Biochemist: The target is FAD assembly factor SdhE from Alphaproteobacteria: MTGTSRSSDGLDARRRKLLYRAWHRGMRETDLIMGRFADASIEQLAAAELVEFEQLMEVPDRELLAWITGEADVPPNYDTALFRRLREFNRSGGGAR

The starting binder is: RVREVLRRLREYLEENRGEISPDSLEMILWLVDYSEESAEKTVDEEYAEKKLESLADHVKPYDERAYRFLRRLIAA

Structural biologist: All structures and binding effects here are computed predictions, not experimental findings.

Biochemist: Suppose p.Glu26Asp + p.Leu31Met + p.Ser35Asp enter the binder. What happens to binding?

Structural biologist: It is predicted to weaken, so the starting design remains our template. Position 26 stays unengaged, and Met31 rests on target Tyr20 as leucine does. Asp35 keeps serine's hydrogen bond to Tyr20 and adds target His24. Binder Met27 loses target Ala13, but the contacts offer no clear explanation.

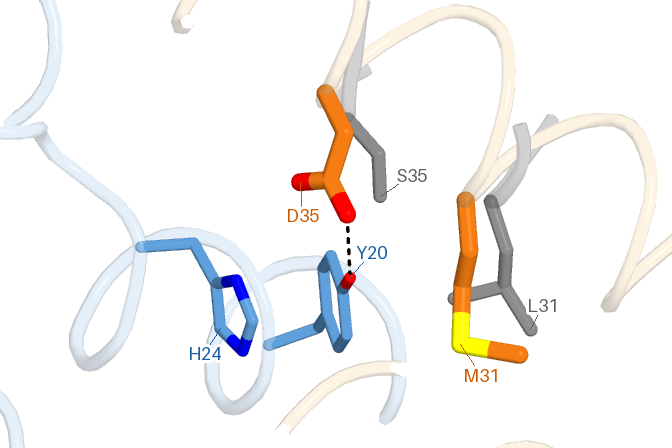
Binder p.Ser35Asp + p.Leu31Met near target Tyr20 and His24, with old side chains gray, new ones orange and target residues blue. Only one of the repeated predictions is pictured each time, with dashes for its possible hydrogen bonds; the text goes by what most predictions agree on, which may be fewer bonds.

Biochemist: Is p.Trp30Tyr + p.Tyr34Phe + p.Leu55Tyr a weaker or stronger partner?

Structural biologist: Much weaker, the prediction suggests. On the binder's second helix, Trp30 covers target Lys17, Tyr20 and Arg21, while tyrosine reaches only Lys17. Phe34 keeps the old contacts without the hydroxyl, and the bulkier Tyr55 presses against Tyr20. No mutation can be singled out.

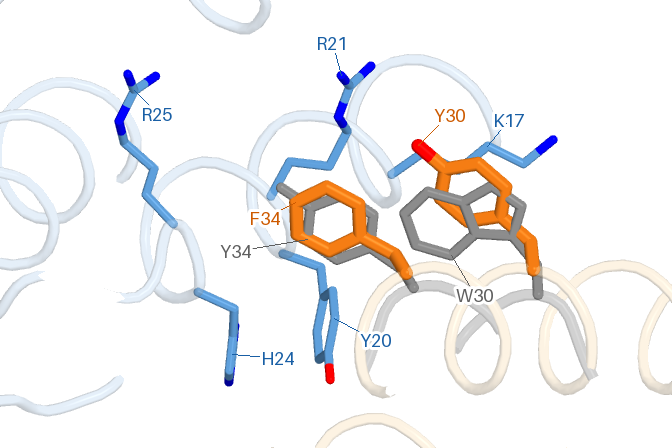
Binder p.Tyr34Phe + p.Trp30Tyr near target Lys17, Tyr20 and Arg21.

Biochemist: Would p.Ser35Lys + p.Ser54Thr outcompete the template?

Structural biologist: No, it is expected to lose badly, with no reliable placement on the target. The serines hydrogen-bond to target Tyr20 and His24, respectively. A long lysine or branched threonine may fit poorly there.

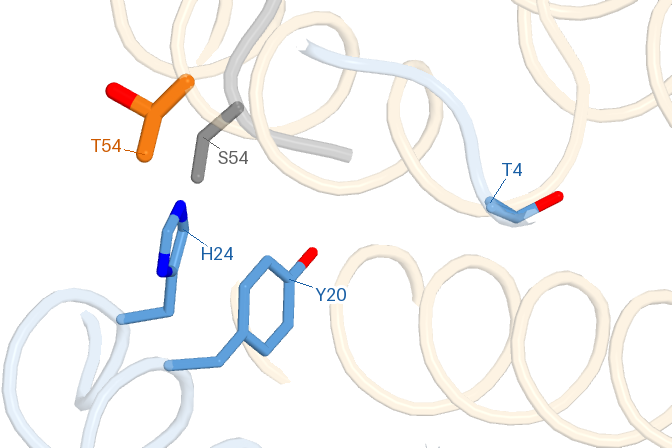
Binder p.Ser54Thr near target Tyr20 and His24.

Biochemist: Does p.Tyr34Arg + p.Lys41Glu + p.Tyr47Ala make a weaker binder?

Structural biologist: Yes, far weaker as modelled, and its position is uncertain. The template's Tyr34 lies against target Tyr20, Arg21 and His24, while Tyr47 contacts target Arg28 and hydrogen-bonds to Asp31. Losing both rings plausibly matters more than replacing Lys41, which only grazes target Arg25.

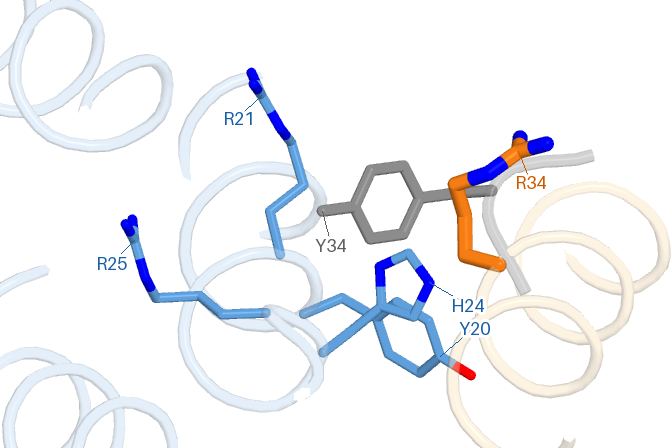
Binder p.Tyr34Arg near target Tyr20, Arg21 and His24.

Biochemist: Would it bind better or worse after p.Lys41Leu + p.Tyr47Lys?

Structural biologist: Much worse, by prediction, again without a dependable docking. Position 41 is peripheral, so suspicion falls on 47, where lysine removes the ring and brings positive charge toward target Arg28.

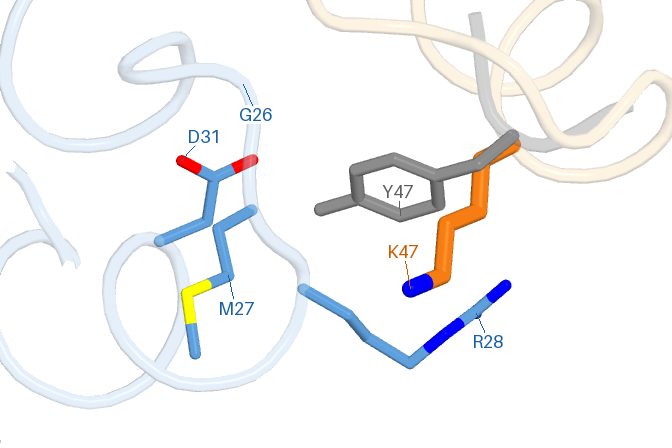
Binder p.Tyr47Lys near target Arg28 and Asp31, laid onto the template's pose.

Biochemist: What happens if we go with p.Ser54Asp + p.Asp57Lys?

Structural biologist: Predicted binding improves, making this the template. Both sit on the third helix. Asp54 keeps serine's hydrogen bond to target His24 and also reaches Gly3 and the Thr4 backbone. Lys57, at a previously idle position, bonds to that backbone too, and binder Lys51 picks up target Thr2. Holding the target's N-terminal tail may explain the gain.

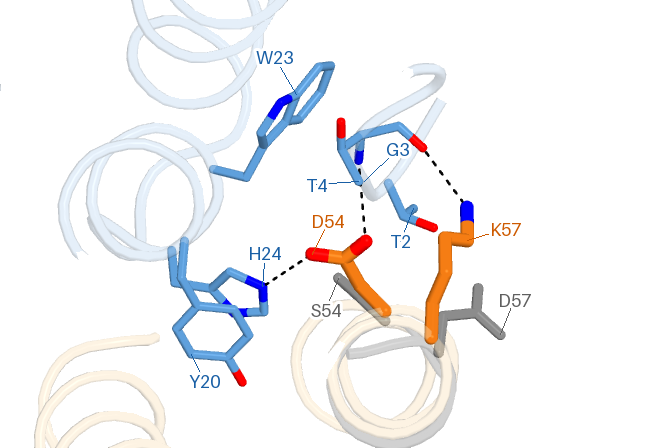
Binder p.Ser54Asp + p.Asp57Lys near target Gly3, Thr4 and His24.

Biochemist: Suppose we introduce p.Tyr47His + p.Lys51Leu + p.Tyr62Asp?

Structural biologist: Binding would likely fall sharply, and no trustworthy complex emerges. Leucine cannot reproduce Lys51's salt bridge to target Asp31 or its backbone hydrogen bonds. Also replaced are Tyr47, another partner of Asp31, and Tyr62, which bonds to target Arg16. Any of these could matter.

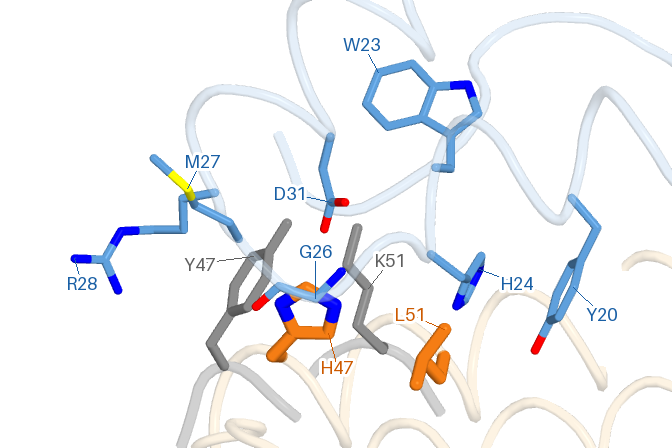
Binder p.Lys51Leu + p.Tyr47His near target His24, Arg28 and Asp31, laid onto the template's pose.

Biochemist: Is p.Trp30Asp + p.Tyr34Trp + p.His58Asn weaker or stronger?

Structural biologist: Considerably weaker, the model indicates. Asp30 gives up target Tyr20 but forms a salt bridge with Arg21, and Trp34 adds a bond to the target's His24 backbone. However, Asn58 loses histidine's contact with target Thr4, and binder Asp54 releases the tail, which may outweigh those additions.

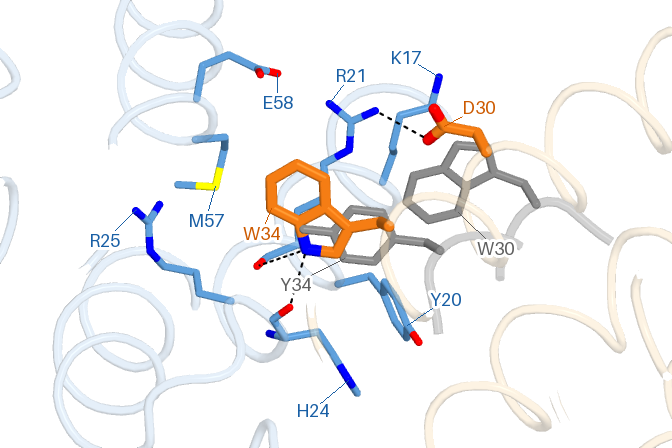
Binder p.Tyr34Trp + p.Trp30Asp near target Tyr20, Arg21 and His24.

Biochemist: Would p.Trp30Asp + p.Tyr34Trp + p.Leu55Ile outcompete the template?

Structural biologist: No, it is predicted to lose. Asp30 and Trp34 behave much as before, and Ile55 adds target His24 to leucine's Tyr20 contact, but binder Tyr62 loses its bond to target Arg16. The setback is smaller than in the previous trial, perhaps because His58 is retained.

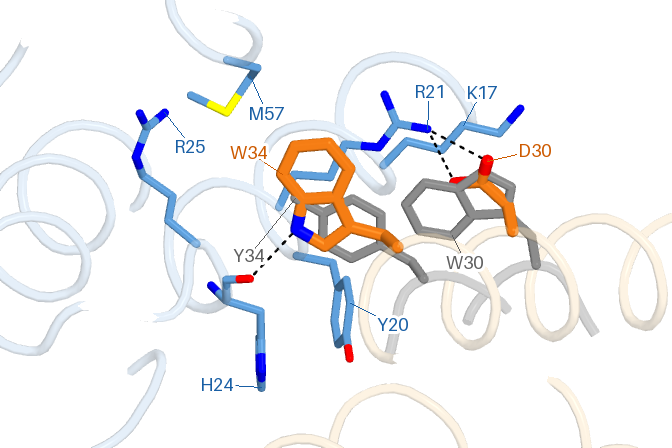
Binder p.Tyr34Trp + p.Trp30Asp near target Lys17, Arg21 and His24.

Biochemist: Can you tell me whether p.Glu26Asp + p.Trp30Ser + p.Lys41Tyr weakens binding?

Structural biologist: It strengthens predicted binding, and becomes the template. Position 26, formerly unengaged, forms a salt bridge with target Lys17, and Ser30 trades tryptophan's broad coverage for a hydrogen bond to that lysine. Binder Tyr34 shifts toward Lys17, and Glu37 pairs with target Arg21. Tyr41 gives up a bond to the target's Arg25 backbone. Polar partners seem to suit this basic helix, though no mutation earns sole credit.

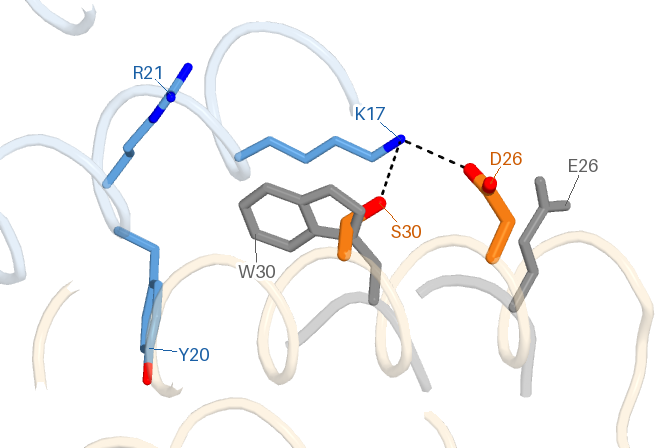
Binder p.Trp30Ser + p.Glu26Asp near target Lys17, Tyr20 and Arg21.

Biochemist: Better or worse after p.Tyr34Trp + p.Ser35Asp?

Structural biologist: Far worse, computationally, with no convincing binding arrangement. The template's Tyr34 and Ser35 both touch target Tyr20, so enlarging both might crowd it.

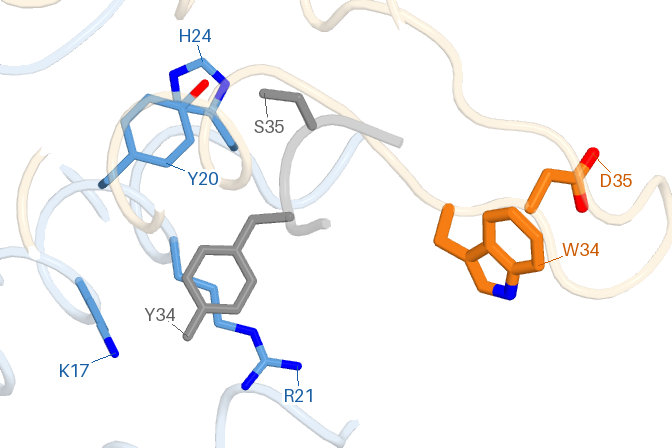
Binder p.Tyr34Trp + p.Ser35Asp near target Tyr20 and Arg21, laid onto the template's pose.

Biochemist: What happens with p.Leu31Met + p.Lys50Ser + p.His58Asn?

Structural biologist: Modelled binding gets weaker. Met31 and Asn58 still meet target Tyr20, but the short Ser50 only brushes target Thr2, where lysine makes firm contact. Binder Lys51 also switches its backbone bond from target Gly26 to Trp23. A looser hold on the tail may contribute.

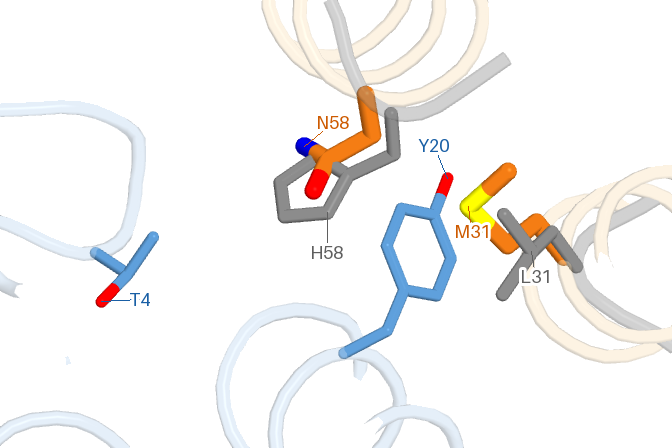
Binder p.His58Asn + p.Leu31Met near target Thr4 and Tyr20.

Biochemist: Suppose we introduce p.Leu31Met + p.Tyr34Trp + p.His58Asn?

Structural biologist: Binding would probably weaken. Contacts with target Tyr20 persist, but Trp34 loses tyrosine's contact with Lys17. The links from binder Ser30 to Lys17 and Glu37 to target Arg21 also vanish, suggesting a disturbed polar network.

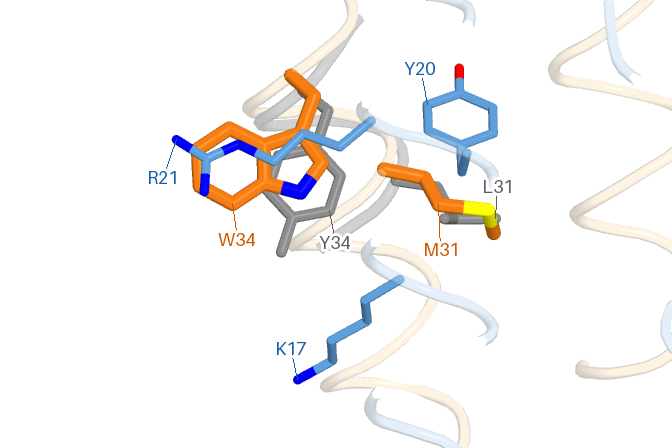
Binder p.Tyr34Trp + p.Leu31Met near target Lys17, Tyr20 and Arg21.

Biochemist: Is p.Leu31Met + p.Ser35Asp + p.Tyr41Lys a weaker or stronger partner?

Structural biologist: Neither, by prediction, so the template stays. Met31 keeps leucine's contact, and position 41 remains marginal. Asp35 adds a hydrogen bond to target His24 while binder Ser30 loses its bond to target Lys17, changes that may cancel.

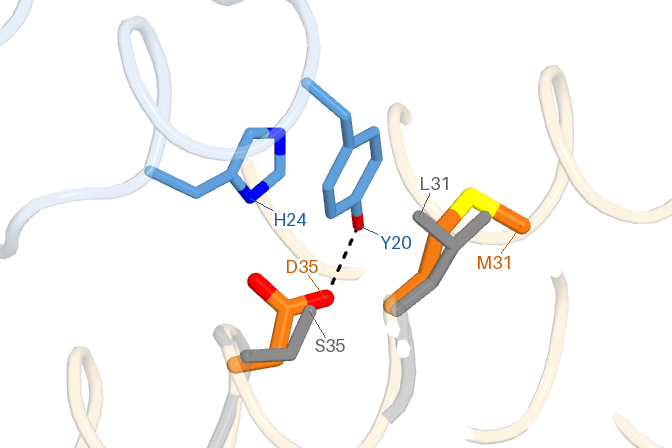
Binder p.Ser35Asp + p.Leu31Met near target Tyr20 and His24.

Biochemist: Would p.Tyr34Trp + p.Lys50Ser + p.Ala76Gln outcompete the template?

Structural biologist: No, it is expected to trail far behind. Trp34 keeps tyrosine's partners, and the terminal position 76 has no lasting contact either way. Ser50 again withdraws from target Thr2, and binder Lys51 loses target Gly26 for Trp23. That hardly explains so large a drop.

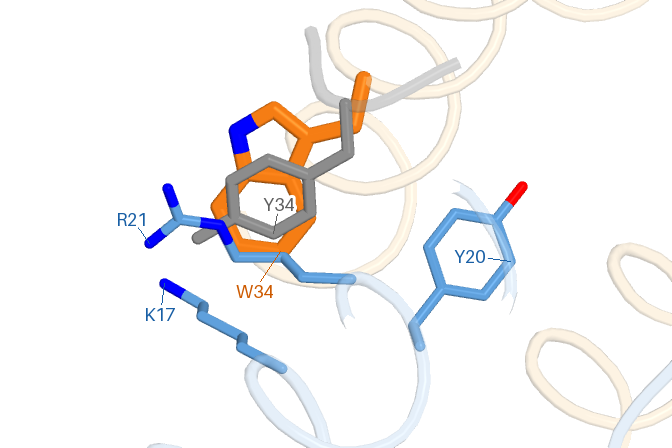
Binder p.Tyr34Trp near target Lys17, Tyr20 and Arg21.

Biochemist: Does p.Ser35Asp + p.Ala76Gln make it a weaker binder?

Structural biologist: Yes, much weaker in the prediction, and it cannot be reliably placed. Ala76 lies outside the interface, which points toward replacing Ser35, a hydrogen-bond partner of target Tyr20. Yet Asp35 is tolerated alongside Met31 and Lys41, so the cause is uncertain.

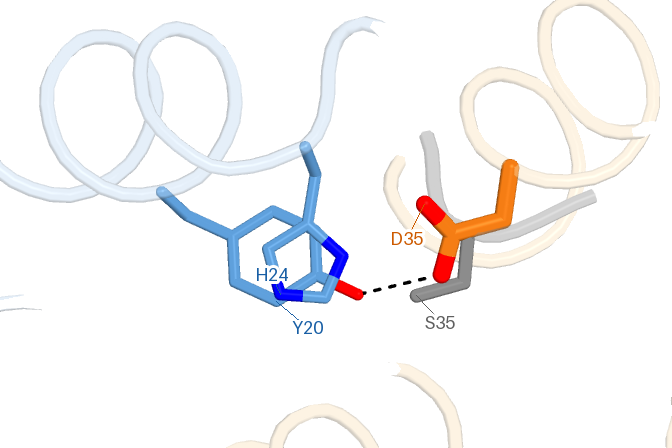
Binder p.Ser35Asp near target Tyr20 and His24.

Biochemist: Which design comes out best?

Structural biologist: The one carrying p.Glu26Asp + p.Trp30Ser + p.Lys41Tyr + p.Ser54Asp + p.Asp57Lys, with a confidently modelled interface and better predicted binding than the start: RVREVLRRLREYLEENRGEISPDSLDMILSLVDYSEESAEYTVDEEYAEKKLEDLAKHVKPYDERAYRFLRRLIAA

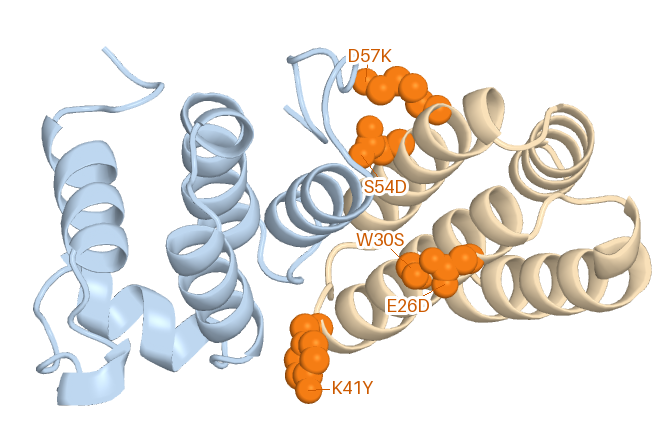
The final complex, with the target pale blue, the binder pale orange and side chains differing from the start as orange spheres.

Biochemist: What does this target want from a binder?

Structural biologist: The predictions favor acidic or small polar partners for its basic helix: binder Asp26 and Ser30 for target Lys17, Glu37 for Arg21. Target Tyr20 is surrounded by binder Leu31, Tyr34, Ser35, Leu55 and His58, combining hydrophobic contact with a small hydrogen-bonding side chain. Binder Tyr47 and Lys51 supply a ring and a positive charge beside target Asp31, Asp54 bonds to target His24, and Tyr62 to target Arg16. Lys57 arrives with Asp54 but has no steady final contact.

The predictions disfavor replacing Tyr34, even with another aromatic, or Tyr47, and likewise shortening Lys50 or swapping His58 for asparagine. Aspartate at 35 never brings an improvement despite its extra hydrogen bond. Since mutations always come in groups, each preference remains an inference.